A nanobody against a zinc-ribbon protein from Reyranella soli

The surface this nanobody covers is formed by several helices and their neighboring loops, with hydrophobic side chains lying among charged ones. It belongs to the target, a transposase zinc-ribbon domain-containing protein from Reyranella soli. All structures and effects on binding described here are computed, and none has been tested by experiment.

Target sequence: MEQELNRRTREALAMFADEVSAHRYLERVLWPDGVRCPRCRSGSRVRKLNGASTRAGTYKCYGCRKMFSLLHGTVMSSSHVPAHKWLQAIYLTDGGTRPMRPYHLHRILDVSFKTASSMMRRICEE

Starting nanobody: EVQLQASGGGLVQPGGSLRLSCAASGITFGIAATSWYRQAPGKQREVVATIIALIGIRYQDSVEGRFTISRDMAKNTVYLQMNSLKPEDTAVYFCNAKSLLDIDVEYWGQGTQVTVSS

Structure prediction before any mutation:
Amino acid sequence: MEQELNRRTREALAMFADEVSAHRYLERVLWPDGVRCPRCRSGSRVRKLNGASTRAGTYKCYGCRKMFSLLHGTVMSSSHVPAHKWLQAIYLTDGGTRPMRPYHLHRILDVSFKTASSMMRRICEE
Amino acid sequence: EVQLQASGGGLVQPGGSLRLSCAASGITFGIAATSWYRQAPGKQREVVATIIALIGIRYQDSVEGRFTISRDMAKNTVYLQMNSLKPEDTAVYFCNAKSLLDIDVEYWGQGTQVTVSS
């Protein structure tokens, strides 16, 4: 039980180690045919922004001349918690033989107990 | 060892409805990103809808509002409810699952034919 949780924790922290890794995963699974602007639906006039001052997962549509985020329309879109921690929480909550508890999650992810509880509630709502 | 079985296709009139099912063995949909793809004759395969366990749902523009992707965790099954079907929806539909542990690993089911005849 504890050894399985430790193994899964190491896996989650390694797989989703930083925000860039998390966004690459999400780009591949959310837009397998390529990114499209959520406003004008164009795929051909969209560019990924890779500048040092640009958050990962930020795109610009040159048809609408507006920026948009990979996270739009996801559980993460209005959260202060980074995407990689959300993915770690989902992996840890949805696996193993015992339900994840907010007490363990907040310590693993280094977020407040209130934040971990809120995340778990949103993950379980479906 | 992983197997995906897509079913529920058939012949339907325009405006009709069908519900496709993708049942899995050897993988649990709870953590895998699952997608429905379709391929019309002479066309490239295209993604129709994607559900990522508890993260979110995305639809192709042409089906948004008409199709609904959902999961039944107890049956380890993903569904595609297709309403207001159009002749343009005629295609072979495939389900696909991607591993969270290895993004380069993905699994495909056999296709199921959907035909919308005018």

Residues are numbered sequentially along each chain, without an antibody numbering scheme. Each mutant is made from, and compared with, the best design so far, called the reference.

The first mutant is R58Y. In the starting binder, R58 of CDR2 rests against target L30 and hydrogen-bonds to the backbone of target L70 and H72. Were the binder to take on R58Y, the predicted result would be a loss of binding. The mutant has no reliable modeled pose, so its contacts are unknown. A rigid aromatic ring may be unable to reach the backbone groups that the flexible arginine finds.

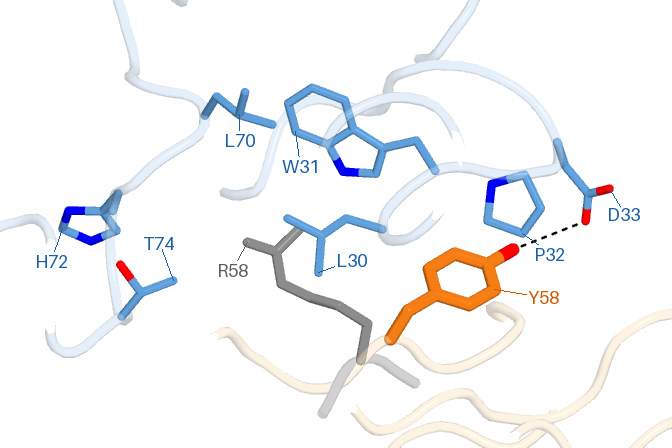
R58Y near target L30, L70 and H72, with the old side chain in gray, the new one in orange and target residues in blue. Dashes in these pictures mark polar contacts in a single prediction; a bond that most other predictions lack is treated as absent in the text.

R58N replaces the same arginine, with its links to target L30, L70 and H72, by a small amide. Following this edit, the binder is expected to bind more weakly, and again its placement is uncertain. Asparagine can donate hydrogen bonds, but it lacks the reach and charge of arginine, either of which could matter.

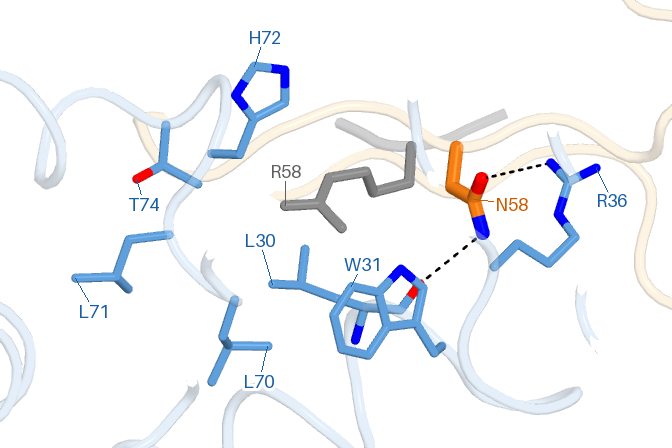
R58N near target L30, L70, H72 and T74.

A33Q+L101M alters two loops. Binder A33, in CDR1, touches target V29, while binder L101, in CDR3, lies against target M15 and Y91. For binding, the pair is predicted to be detrimental. No dependable pose emerges. A polar glutamine may sit poorly against valine, or methionine may fit less snugly than leucine, but the two effects cannot be separated.

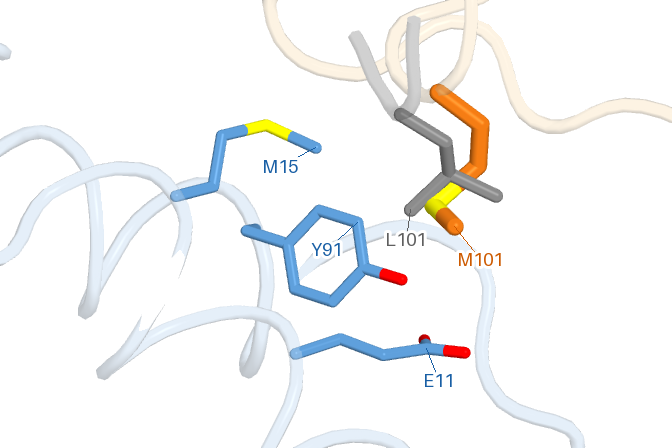
L101M beside target E11, M15 and Y91.

I103H changes a CDR3 residue that packs against target Y25 and R28 and hydrogen-bonds to R28 through its backbone. The edit is expected to leave the binder about as potent as the reference. Histidine keeps the backbone bond but touches target S21 in place of the old packing partners. Binder D104 loses its salt bridge to target R28, while binder I55 gains contact with target M76, so losses and gains may cancel.

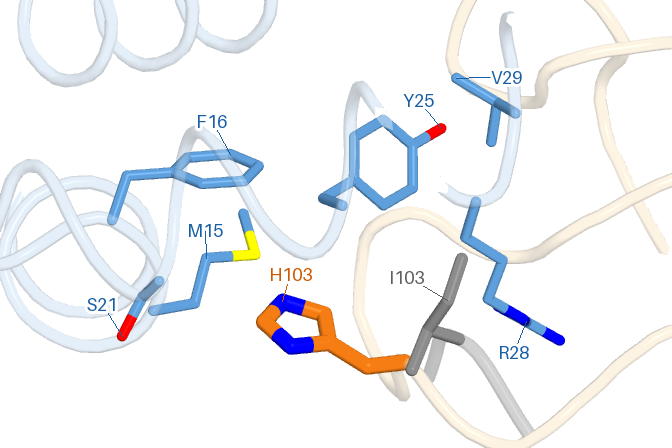
I103H among target S21, Y25, R28 and V29.

I103P puts proline at the same position, where isoleucine meets target Y25 and R28. Its computed effect on binding is essentially nil. Proline keeps both packing partners but, having no amide hydrogen, gives up the backbone bond; binder I55 again reaches target M76. That hydrogen bond appears to be dispensable.

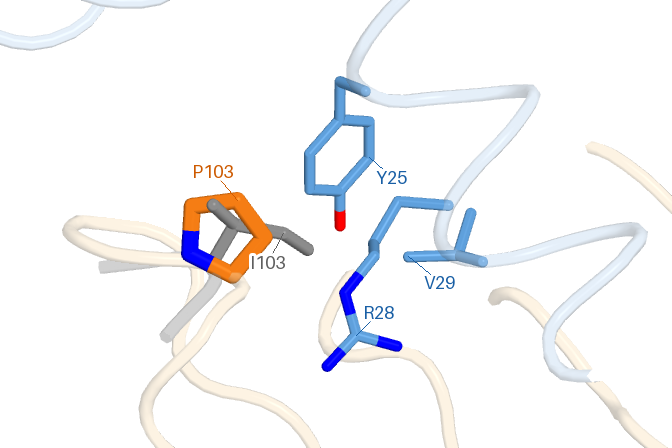
I103P beside target Y25, R28 and V29.

I55F+I103L combines another replacement of the isoleucine on target Y25 and R28 with an edit in CDR2. There, binder I55 packs against target T74, L87 and I90 and shares a backbone hydrogen bond with target V75. With both edits, the model foresees no real change in binding. The binder shifts: F55 meets target L26, L30, M76, L87 and I90 but lacks the bond to V75, and L103 adds target V29. Binder L54 and L100 gain contacts as binder A33, V47 and R58 lose some. The hydrophobic patch seems to accept a larger ring by trading one fit for another.

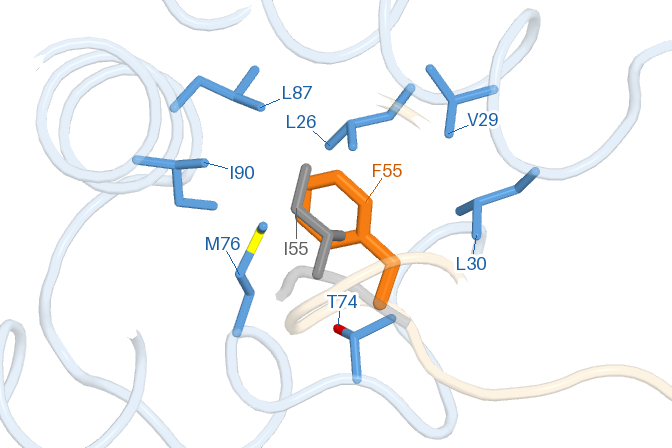
I55F among target L26, L30, M76, L87 and I90.

In I52E+I103V, the binder's CDR2 isoleucine on target V29 and L30 becomes an acid, and its CDR3 isoleucine on target Y25 and R28 is shortened. Following these edits, predicted binding is weaker. The mutant cannot be placed with confidence. Burying a charge against hydrophobic side chains is the likelier cause, given how tolerant position 103 has been, though neither edit is tested alone.

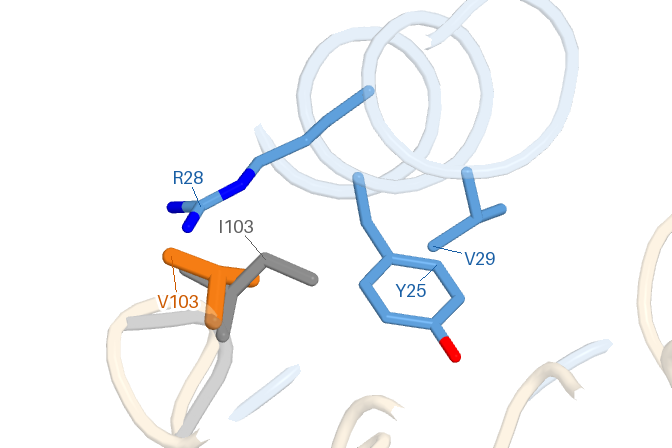
I103V near target Y25, R28 and V29, with the mutant laid onto the pose of the reference.

I52L offers target V29 and L30 an isomer of the isoleucine that touches them. For binding, it is computed to be neutral. Leucine retains both partners and adds target Y25, and binder I55 picks up target M76. Hydrophobic character probably matters more here than exact branching. The starting design remains the reference.

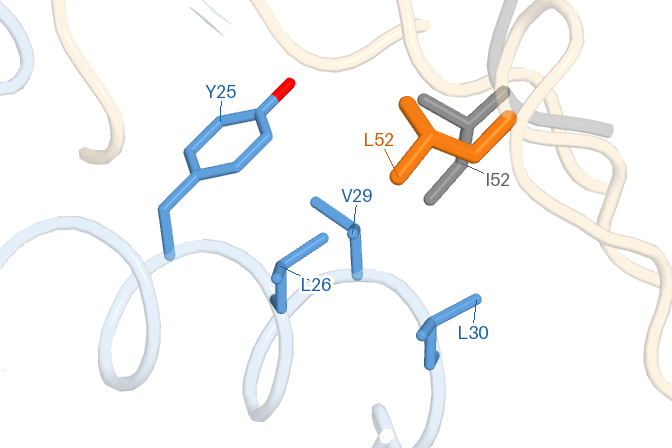
I52L beside target Y25, V29 and L30.

L54R replaces a CDR2 leucine that lies against I123 and E126, at the end of the target chain. The model suggests that this edit renders the binder more potent than the reference. Arginine still packs against target I123, and now forms a salt bridge with target D94 and a hydrogen bond to the backbone of target E126. It probably suits this acidic edge because its hydrocarbon stem preserves packing while its charged tip finds partners that leucine cannot use. L54R is carried forward.

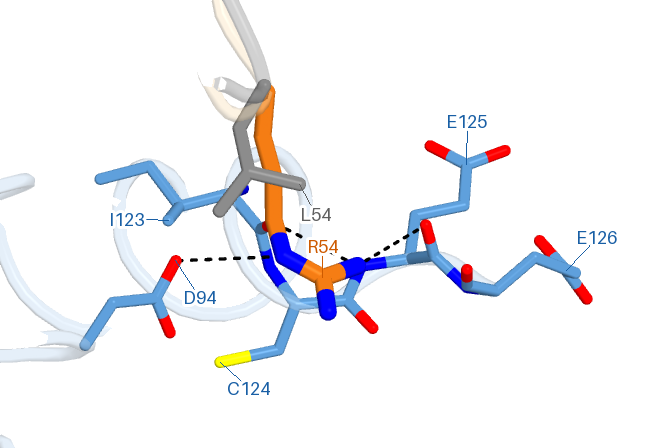
L54R near target D94, I123 and E126.

A33L enlarges the CDR1 alanine that touches target V29. Its predicted effect on binding is favorable. Leucine has the same partner, but the surroundings adjust: binder I55 gains packing with target L87, binder R71 pairs with target E126, and the backbone of binder L100 bonds to target Y25. Binder V47 loses target P32, and binder R58 loses its packing on target L30 and its bond to target L70. The larger nonpolar side chain may fill space beside V29 and reseat the loops, which the glutamine tried earlier might not do. A33L joins L54R in the reference.

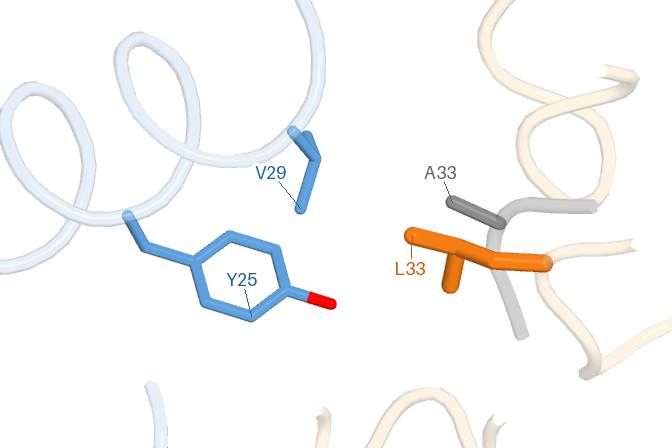
A33L beside target Y25 and V29.

L100F+I103L makes two edits in CDR3. In the current reference, binder L100 packs against target F16, Y25 and Y91, with a backbone bond to Y25, and binder I103 lies on target Y25, R28 and V29. Were the binder to take on both, the expected result would be improved binding. F100 keeps F16, Y91 and the backbone bond, and exchanges packing on Y25 for target I90; L103 keeps the same partners. A phenyl ring plausibly fills this aromatic pocket more fully, but neither edit is isolated, so the credit belongs to the pair. Both are carried forward.

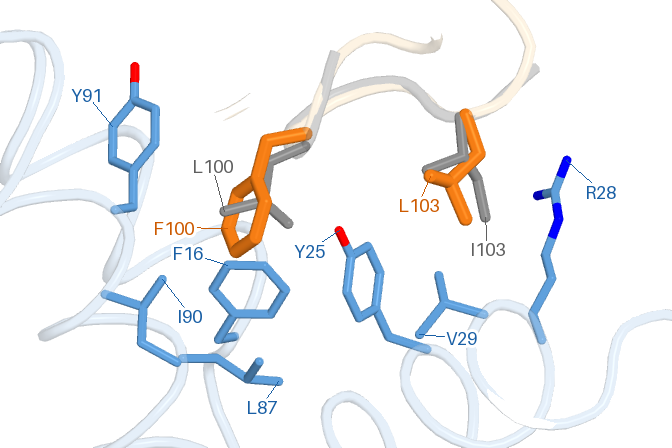
L100F+I103L among target F16, Y25, R28, V29, I90 and Y91.

G30S+L101P changes a CDR1 glycine that only grazes target D94 and a CDR3 leucine that packs against target E11, M15, F16 and Y91. Following these edits, the binder is predicted to bind far more weakly. S30 remains marginal, while P101 gives up target E11 and gains packing and a backbone bond with target Y25. Binder F100 loses its own bond to Y25, and binder D104 its salt bridge to target R28. New packing by binder R54, R58 and F100 apparently does not compensate. Proline may distort CDR3, although losing the flexibility of glycine could also contribute.

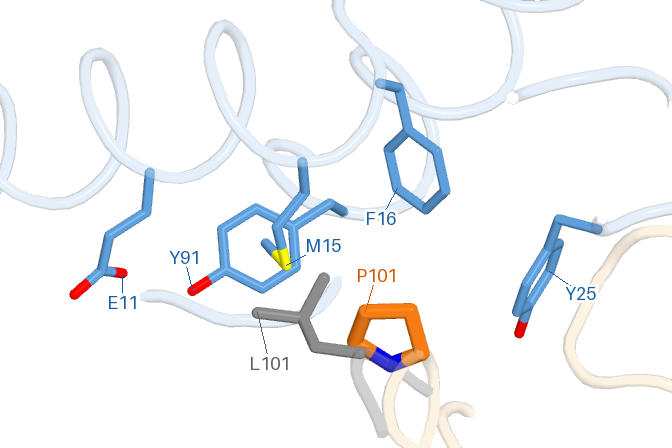
L101P among target E11, M15, F16, Y25 and Y91.

A53S adds a hydroxyl to a CDR2 residue that has no consistent contact with the target. For binding, the edit is predicted to be neutral. Serine merely brushes target I90, so the extra group probably has little to gain or disturb. The reference is unchanged.

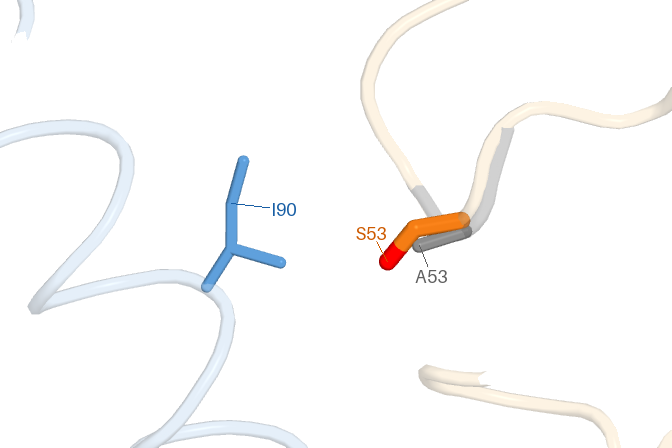
A53S near target I90.

R58K returns to the CDR2 arginine, which in this reference only skims target L30, H72, G73 and T74. In the model, the edit leaves the binder about equally potent, and it is not kept. Lysine hydrogen-bonds to the backbone of target L30. Together with the tyrosine and asparagine mutants, this suggests a preference for a long, positive side chain, with the caution that those were made when R58 was more closely engaged.

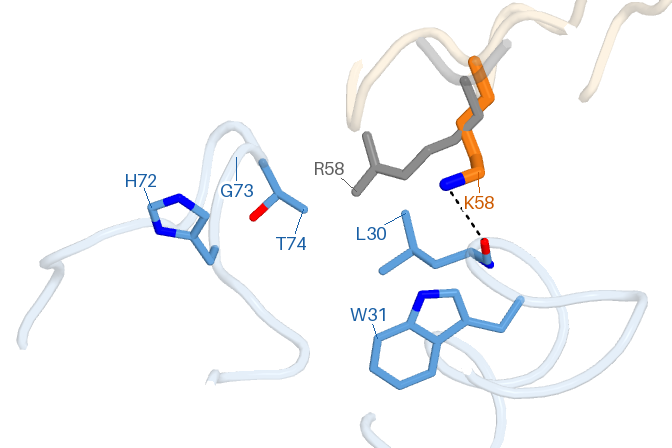
R58K near target L30, H72, G73 and T74.

I57T makes a CDR2 residue smaller and more polar; the isoleucine has no lasting contact with the target. The computed effect on binding is unfavorable, and the reference stands. Threonine makes no steady contact either, yet binder I55 loses target L87 and binder L101 loses target F16. Direct contacts do not explain this, but I57 may help support the binding loops.

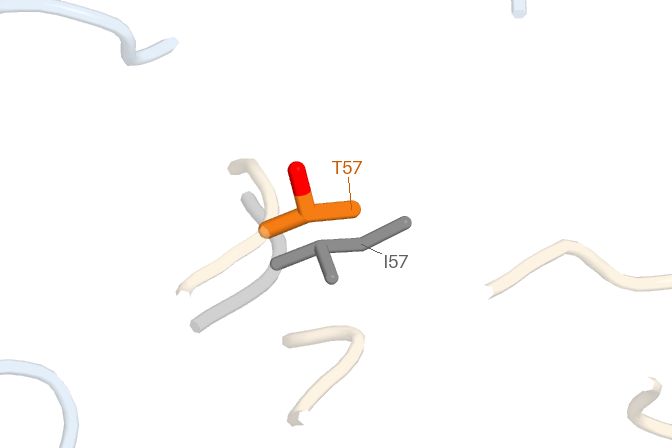
I57T, with no target residue close enough to be drawn.

L103P replaces the CDR3 leucine lying on target Y25, R28 and V29. With this edit, the expected result is no appreciable change in binding, so leucine stays. Proline keeps Y25 and R28 and lets go of V29. As with I103P, a compact ring seems sufficient at this position.

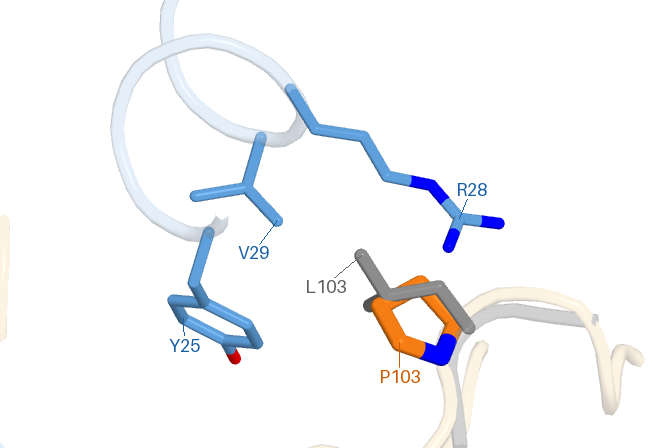
L103P beside target Y25, R28 and V29.

The best design overall is A33L+L54R+L100F+I103L. It is predicted to bind far better than the starting nanobody, and its interface is modeled with confidence.

Final nanobody: EVQLQASGGGLVQPGGSLRLSCAASGITFGIALTSWYRQAPGKQREVVATIIARIGIRYQDSVEGRFTISRDMAKNTVYLQMNSLKPEDTAVYFCNAKSFLDLDVEYWGQGTQVTVSS

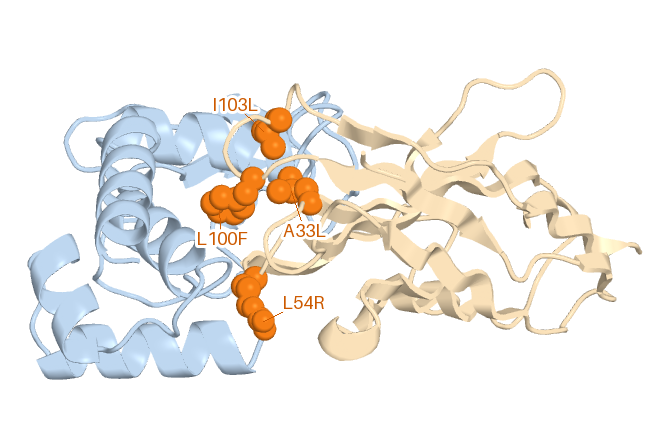
The whole final complex, with the target in pale blue, the binder in pale orange and the side chains that differ from the start as orange spheres.

The predictions favor a binder that covers this target's hydrophobic center with nonpolar side chains. Binder L33 and an isoleucine or leucine at 52 cover target V29, with 52 also reaching L30. Binder I55 lies against target L26, T74, M76, L87 and I90 and bonds to the backbone of V75. In CDR3, F100 and L101 share the region around target F16 and Y91, while binder I31 of CDR1 also rests on Y91. Position 103 is permissive, accepting isoleucine, leucine, proline or histidine.

Around that center, the models favor complementary charges: binder R54 against target D94, binder D104 against target R28, and the framework acids D61 and E64 against target R41, with D61 also reaching R36. Binder position 58 appears best served by arginine or lysine. The predictions argue against tyrosine or asparagine there, and against threonine at 57 despite its lack of direct contact. Glutamate at 52, glutamine at 33, methionine at 101 and especially proline at 101 or serine at 30 also call for caution, although each was seen only alongside another edit.